# Reading a nanobody interface with Mthe_1512

The starting design is a nanobody that lays CDR2 against a strand region of its target, the UPF0235 protein Mthe_1512 from Methanothrix, while CDR1 and CDR3 meet the adjoining loop. Every structure and outcome here reflects a prediction model's view of the interface, not a laboratory measurement.

Target sequence: MKSLIVNFLSQCCEYAVVKTLDDAIERHPDGVVLHIDVIPGSSELVVPAGFNAWRGSIEVRLTERADKGKANRQLLQEISRAFGLTQGDVEIMSGHRSQRKVVLMRGIDAESVLAALRRSIR

Starting nanobody: EVKLVESGGGLVQPGGSLRLSCAASGSTSIILDMGWYRQTPGKQRDLVADIGRRGITLYGDSVKGRFTISRDNTKNTVYLQMNSLKPEDTAVYYCYGYESGDNDYWGQGTQVTVSS

Computed backbone of the complex, before any changes:
């Protein structure tokens, strides 16, 4: 399905290409980088909550407000839980003030991250 | 207290280029992120570009592919190369810094005007 859509767009015109889960991650010497969109102020904490096919990012719903690092600490805690890592293995690499975050997960390989994402995001 | 000083704004024709600089001084902590936001009158500041200490970048959707952010950690200076400028890029551009300890800082802003 997704490969057929991409192939069609490549043949017909220069419309934007729909992203896949592979686009939300990058290999890194220390582990894997994950691209995230935070949806703040949710009544429920959901990690991961979905996939943004336009941007190529993982959606995350947090309950903490963006208040002096509270949401960022919740994000790091929940990502470590979702991927079976310790909190010291997860670090925001850019976007500390933005709803868009880039997070490094140390000590995990890309295949394990993709498998976990595919199980959680249907 | 961290001070951020922008330079490099001005008037440019559509399709032109500008390079913004922002130097940070007075930091006693590690500056984790540096970057740029822009604002038009009556609107909130929008992300233009952000770069972390290790060079990991984020770009606003409307500038991706046209703008390039870079950083010199030895000078605590961030740069924004703006190419293929459009009238909708007209705004006040604010330098931004986020330091360890969850404090953020803003520059005074520099005007960029893209007009024929």
């Amino acid at each position: 399905m997704k490969s057929l859509i991409v192939n069609f767009l490549s043949q017909c015109c220069e419309y934007a290409v729909v992203k896949t889960l592979d686009d939300a991650i990058e290999r890194h010497p220390d582990g894997v980088v994950l691209h995230i969109d935070v949806i703040p102020g949710s009544s429920e904490l959901v990690v991961p909550a979905g996939f943004n096919a336009w941007r190529g990012s993982i959606e995350v719903r947090l309950t903490e407000r963006a208040d002096k690092g509270k949401a960022n600490r919740q994000l790091l805690q929940e990502i470590s839980r979702a991927f079976g890592l310790t909190q010291g293995d997860v670090e925001i690499m850019s976007g500390h003030r933005s709803q868009r975050k880039v997070v490094l997960m140390r000590g995990i390989d890309a295949e394990s991250v993709l498998a976990a994402l595919r199980r959680s995001i249907r | 207290e961290v001070k951020l000083v922008e330079s490099g704004g001005g008037l440019v024709q559509p399709g032109g280029s500008l390079r913004l600089s922002c130097a940070a001084s007075g930091s006693t902590s590690i500056i984790l992120d540096m970057g740029w936001y822009r604002q038009t009158p009556g609107k909130q500041r929008d992300l233009v570009a952000d770069i972390g200490r290790r060079g990991i970048t984020l770009y606003g959707d409307s500038v991706k592919g046209r703008f390039t952010i870079s950083r010199d950690n030895t000078k605590n200076t961030v740069y924004l190369q703006m190419n293929s400028l459009k009238p909708e890029d007209t705004a006040v551009y604010y330098c931004y810094g986020y330091e360890s300890g969850d404090n953020d800082y803003w520059g005074q802003g520099t005007q960029v005007t893209v007009s024929s």

Numbering is sequential along each chain, with no antibody scheme, and residues belong to the binder unless marked as the target's. Each round modifies the reference, meaning the best design so far, and its substitutions are kept only if it ranks higher.

## CDR1 and its neighbours

Round 1 tries D33E+R53F+T57V. Asp33 hydrogen-bonds to the backbone of target Gly95 and His96 and to that histidine's side chain, while Arg53 and Thr57 only graze the target. The variant ranks lower. Glu33 keeps those bonds, but Phe53 and Val57 find no steady partner and Leu32 loses target His96. The longer acid may displace CDR1.

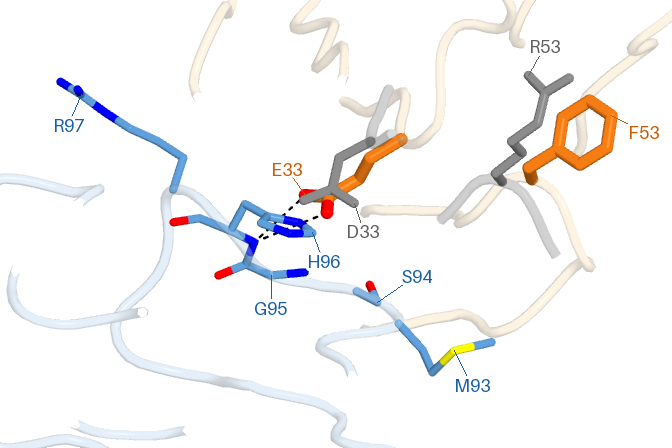
D33E and R53F near target Met93 to Arg97, with old side chains gray, new ones orange and target residues blue. Throughout, dashed lines are the polar contacts of just the one model drawn; the text follows the consensus of the predictions, so the two can differ.

Round 2, D33H+D102Y, replaces the same aspartate along with Asp102, which touches target Lys68 and forms a salt bridge with target Arg73. It scores far below the reference. The model cannot place the binder reliably, perhaps because two acids facing a basic surface are gone.

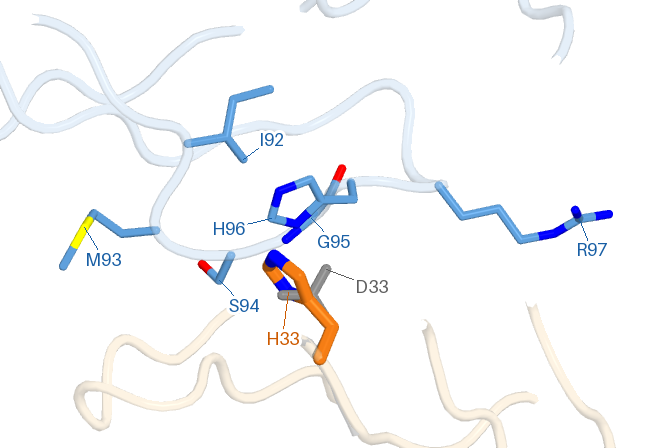
D33H laid onto the earlier design's pose, beside target Gly95 and His96.

In round 3, D33G+L58G changes Asp33 and Leu58, which rests against target Ser94, Arg100 and Val102. The pair is predicted to be very harmful. No dependable pose emerges, plausibly because glycine supplies neither side-chain hydrogen bonds nor nonpolar bulk.

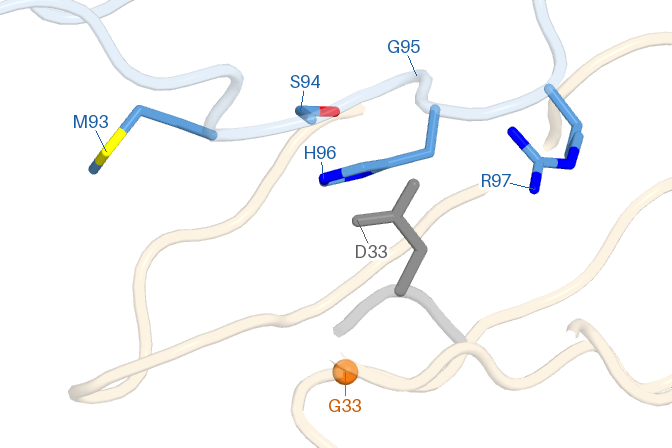
D33G beside target Ser94, Gly95 and His96.

## The strand face and the CDR3 edge

Round 4 introduces R53K+I56Y in CDR2. Arg53 brushes target Met93, and Ile56 lies against target Met93, Ser94 and Val102. This design ranks higher and becomes the reference. Tyr56 keeps target Met93 and Val102, reaches target Val33, and hydrogen-bonds to target His28 and, through its backbone, target Ser94. Lys53 remains marginal, so the ring and hydroxyl are the likelier cause, though neither substitution is tested alone.

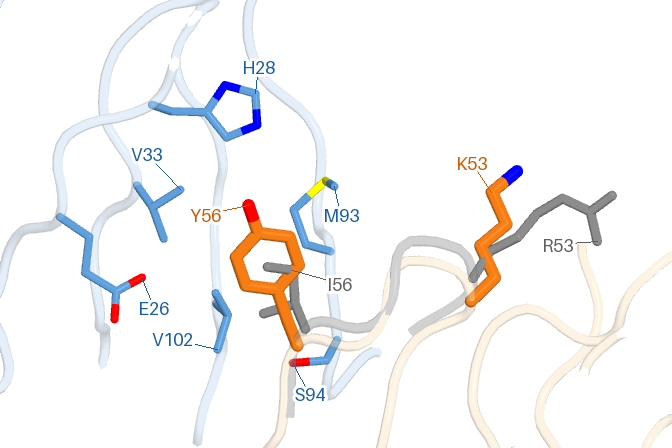
I56Y and R53K with target His28, Val33, Met93 and Val102.

Round 5 is G52S+Y98F+D102S. Gly52 skims target Met93 and Ser94, Tyr98 contacts target His96 and Arg97, and Asp102 now hydrogen-bonds to the backbone of target Lys68 and Gly69. The result is far inferior by the score. With the pose uncertain, crowding at position 52 and lost polar groups in CDR3 are only possible explanations.

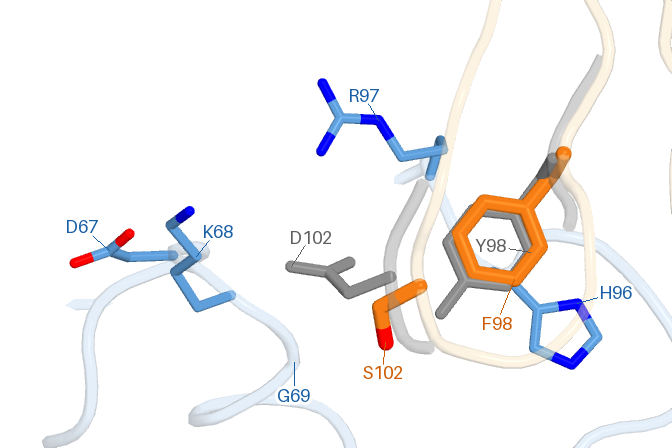
Y98F and D102S near target Lys68, Gly69, His96 and Arg97.

Round 6, R54W+Y56K+Y96T, alters Arg54 on target Met93, the recently added Tyr56, and Tyr96 on target Arg97. It scores below the reference. Trp54 stays on the methionine, Thr96 hydrogen-bonds to the arginine, and Lys56 pairs with target Glu26 but leaves target His28 and Val33. The new polar contacts may not repay the loss of two tyrosine rings.

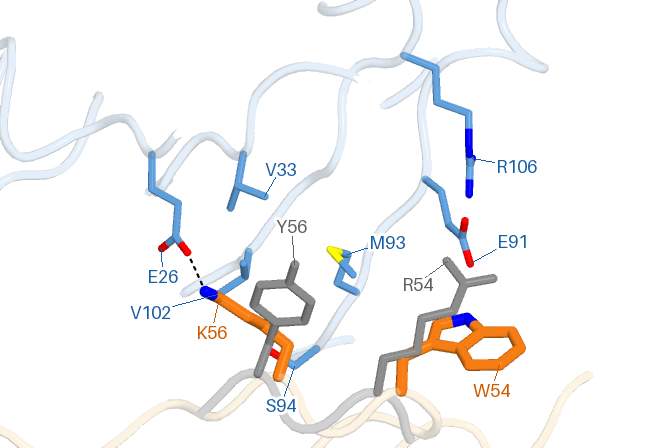
Y56K and R54W with target Glu26, Val33, Met93 and Arg106.

Round 7 applies Y96D+D102W to the tyrosine against target Arg97 and the aspartate at target Lys68 and Gly69. A much weaker binder is expected. Yet Asp96 forms a salt bridge with target Arg97, and Trp102 covers target Lys68, Gly69 and Arg73. The contacts do not readily explain so large a drop, although the hydrogen bonds from Asp102 are lost.

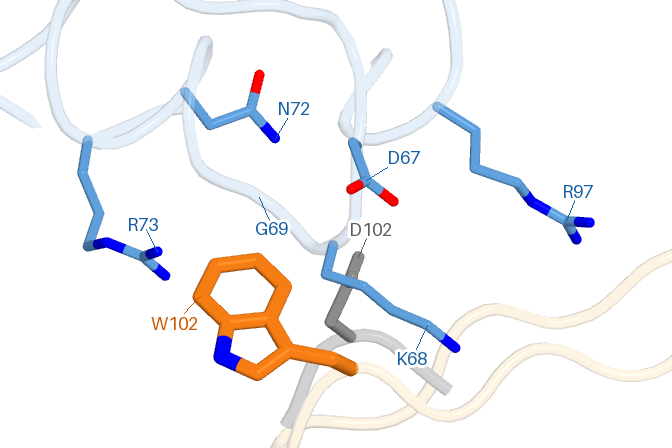
D102W beside target Lys68, Gly69 and Arg73.

Round 8 tests R54E+L58I. Arg54 touches target Met93 near the like charge of target Arg106, and Leu58 contacts target Ser94, Arg100 and Val102. The combination is predicted to be helpful and is carried forward. Both positions keep their packing, and Ile58 adds target Lys101. Relief of repulsion, a closer fit or both could be responsible.

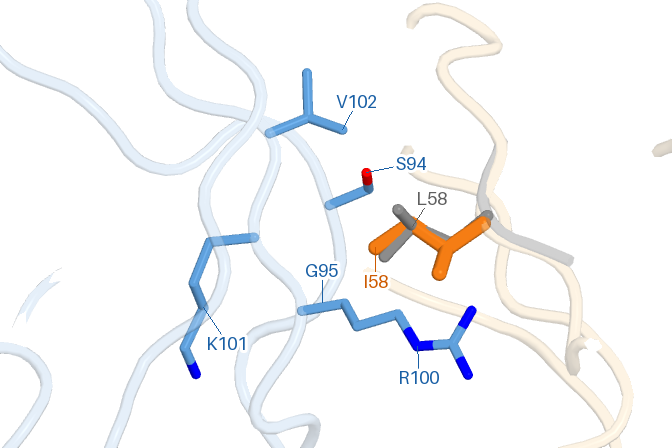
L58I among target Ser94, Arg100, Lys101 and Val102.

Round 9 brings S29V+I31L+D104E. Ser29 and Ile31 have no lasting target contact, while Asp104 forms a salt bridge with target Arg97. Superior by the score, this becomes the reference. Glu104 keeps the bridge, and Val29 and Leu31 stay out of contact. Elsewhere, Lys53 gains a salt bridge to target Glu91 and a backbone-to-backbone hydrogen bond with target Met93, suggesting an indirect change in seating.

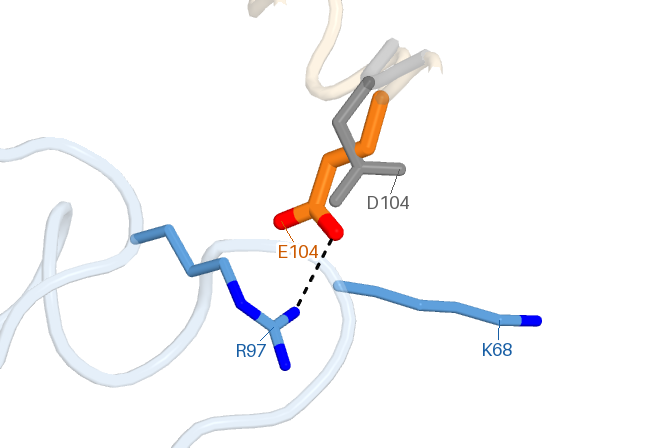
D104E with target Lys68 and Arg97.

## Around target Met93 and Arg97

Round 10, K53R+E54R, replaces that lysine and Glu54, which touches target Met93 and now hydrogen-bonds to target His28. It ranks lower. Arg53 keeps the salt bridge without the backbone bond, while Arg54 loses the histidine and again sits near target Arg106, where repulsion probably contributes.

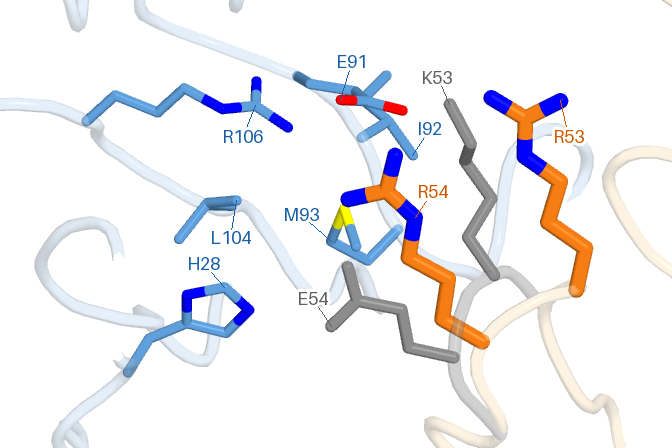
E54R and K53R near target His28, Glu91, Met93 and Arg106.

In round 11, I58T+Y96R changes Ile58, lying across target Ser94 and Arg100 to Val102, and Tyr96, against target Arg97. The design scores far below the reference. Thr58 retains only target Arg100, and Arg96 puts a positive charge beside target Arg97. Both lost packing and repulsion are plausible costs.

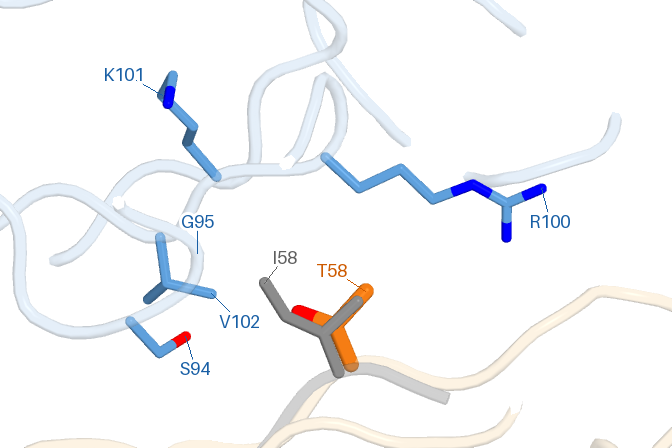
I58T with target Ser94, Arg100, Lys101 and Val102.

Round 12, K53R+E54R+D102G, revisits the pair at target Met93 and also changes Asp102, which in this reference meets target Lys68 and Arg73. It is inferior by the score. Arg53 hardly reaches the target, Arg54 approaches target Arg106, and Gly102 makes no steady contact, so poorer charge pairing is the likely reason.

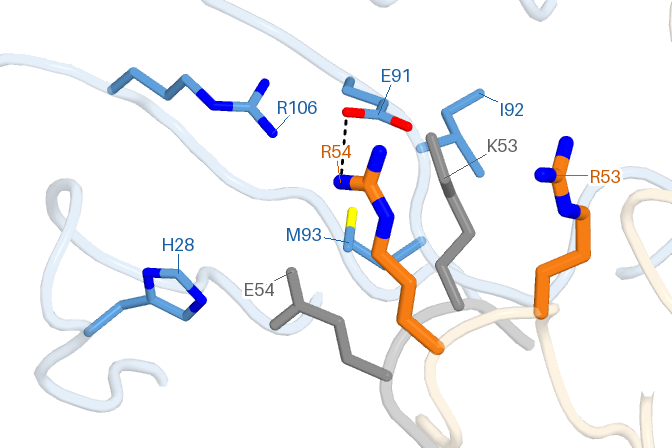
E54R and K53R beside target Glu91, Met93 and Arg106.

Round 13 makes Y96W+E104W, at the ring and the acid that both engage target Arg97. The prediction is a weaker binder. Both tryptophans touch the arginine, but the salt bridge disappears, as do the bonds from Lys53 to target Glu91 and Met93. Extra aromatic surface apparently cannot replace the charge pair.

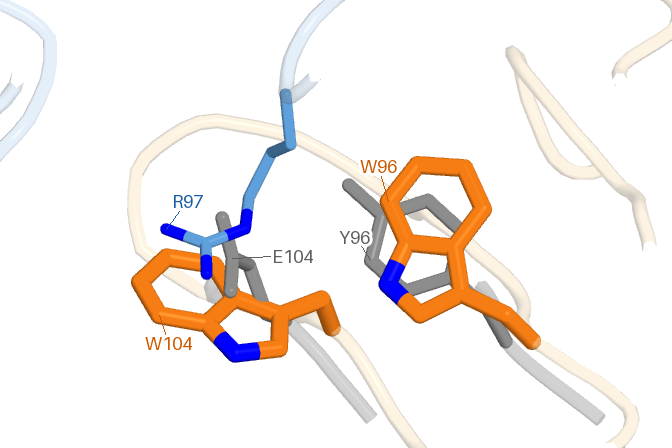
E104W and Y96W around target Arg97.

Round 14 combines D33S+D50N+Y96W. Both aspartates hydrogen-bond to the backbone of target Gly95, Asp33 also holds target His96, and Tyr96 flanks target Arg97. It ranks far lower. Trp96 contacts target His96 and Arg97, but Ser33 and Asn50 only skim the loop, which suggests that the lost hydrogen bonds matter.

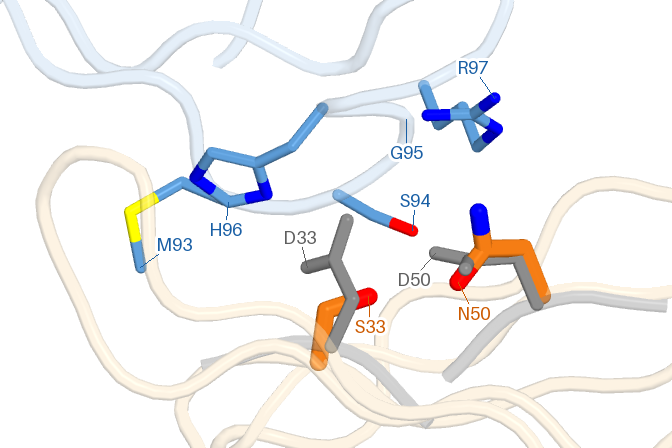
D33S and D50N near target Ser94, Gly95 and His96.

## Side chains along CDR2 and CDR3

Round 15 is Y56E+Y59N. Tyr56 covers target His28, Val33, Met93 and Val102, and the backbone of Tyr59 bonds to target Arg100. The substitutions are predicted to be harmful. Asn59 preserves the backbone bond, but Glu56 loses target His28 and Val33. A charged group probably suits this largely nonpolar patch less than a ring does.

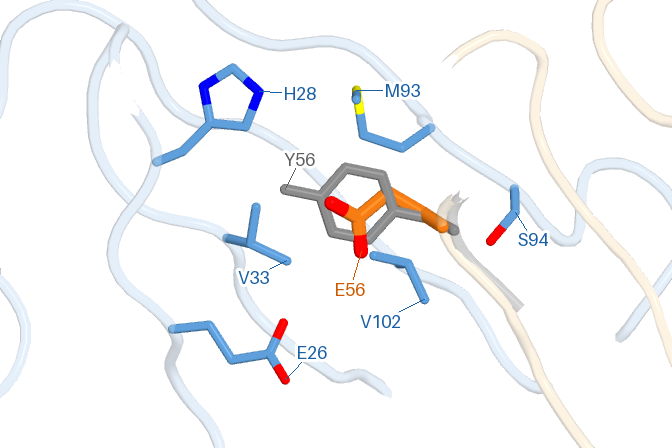
Y56E with target His28, Val33, Met93 and Val102.

Round 16, I58Q+Y96K, returns to the isoleucine by target Val102 and the tyrosine by target Arg97. It is far inferior by the score. Gln58 hydrogen-bonds to target Ser94 and the backbone of target Arg100 and Lys101, and Lys96 to the backbone of target Arg97, while Lys53 loses its bonds. Burying polar groups and adding positive charge may cost more than the new bonds return.

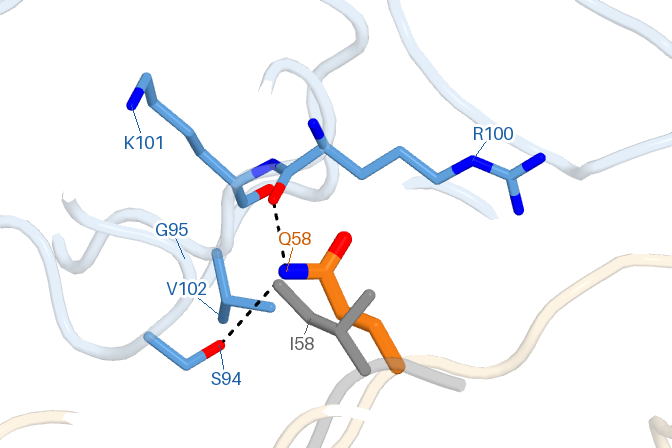
I58Q beside target Ser94, Arg100, Lys101 and Val102.

Round 17 tries Y98D+D102E, where Tyr98 leans on target His96 and Asp102 meets target Lys68 and Arg73. It scores below the reference. Asp98 shifts to target Arg97, which Trp106 leaves, and Glu102 keeps its salt bridge but loses target Lys68. Shape seems to matter alongside charge.

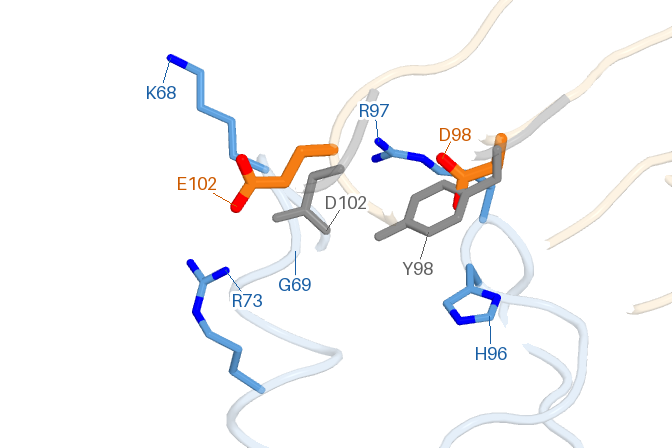
D102E and Y98D with target Lys68, Arg73, His96 and Arg97.

Round 18, K53R+E54Y+D102G, changes the partners of target Glu91, His28 and Arg73, respectively. The variant ranks lower. Tyr54 rests on target Met93, Arg53 only brushes it, and Gly102 is disengaged. Position 54 carries no positive charge this time, so the missing salt bridges and hydrogen bonds are the likelier explanation.

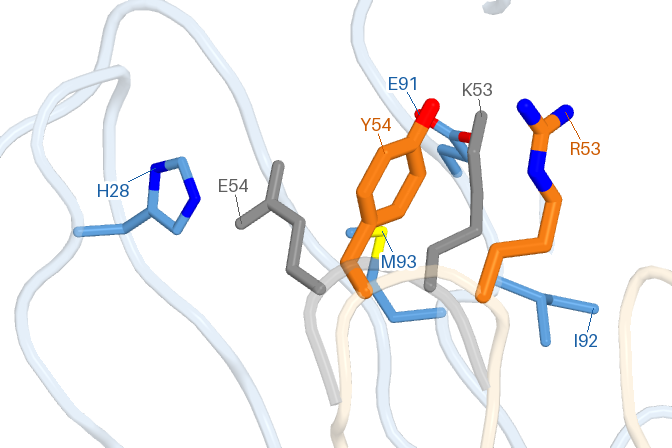
K53R and E54Y near target His28, Glu91 and Met93.

## What the target wants

The best design comes from round 9 and carries S29V+I31L+R53K+R54E+I56Y+L58I+D104E. It ranks far higher than the start, and its interface is confidently predicted.

Final nanobody: EVKLVESGGGLVQPGGSLRLSCAASGSTVILLDMGWYRQTPGKQRDLVADIGKEGYTIYGDSVKGRFTISRDNTKNTVYLQMNSLKPEDTAVYYCYGYESGDNEYWGQGTQVTVSS

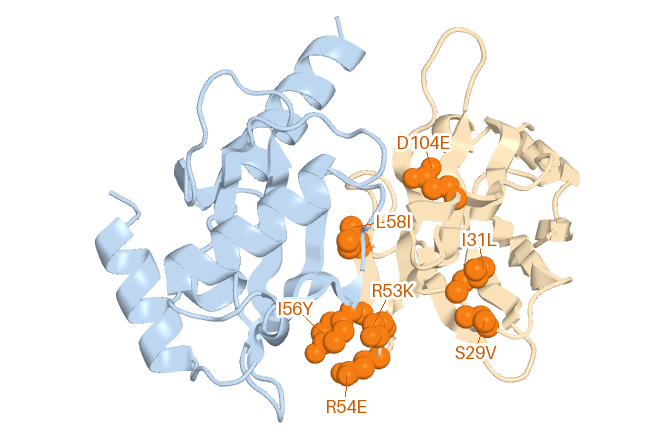
The final complex, with the target pale blue, the binder pale orange and side chains that differ from the start as orange spheres.

Because substitutions always come in groups, preferences at single positions are inferences. On the strand face, the predictions favor an aromatic Tyr56 and a nonpolar Ile58 around target Val102, with Lys53 facing target Glu91 and Glu54 beside target Met93. At the target's Gly95 to Arg97 loop, they favor short acids at 33 and 50 for backbone hydrogen bonds, and the rings of Tyr96, Tyr98 and Trp106 for packing. Further acids meet basic side chains: Asp61 at target Arg55 and Arg100, Asp102 at target Arg73, and Glu104 at target Arg97.

The predictions disfavor designs that put positive charge at 54 or 96, charge at 56, or small or polar residues at 58, as well as those that replace Asp33 or Asp102. They also warn against trading an established ring or nonpolar contact for a new salt bridge or hydrogen bond.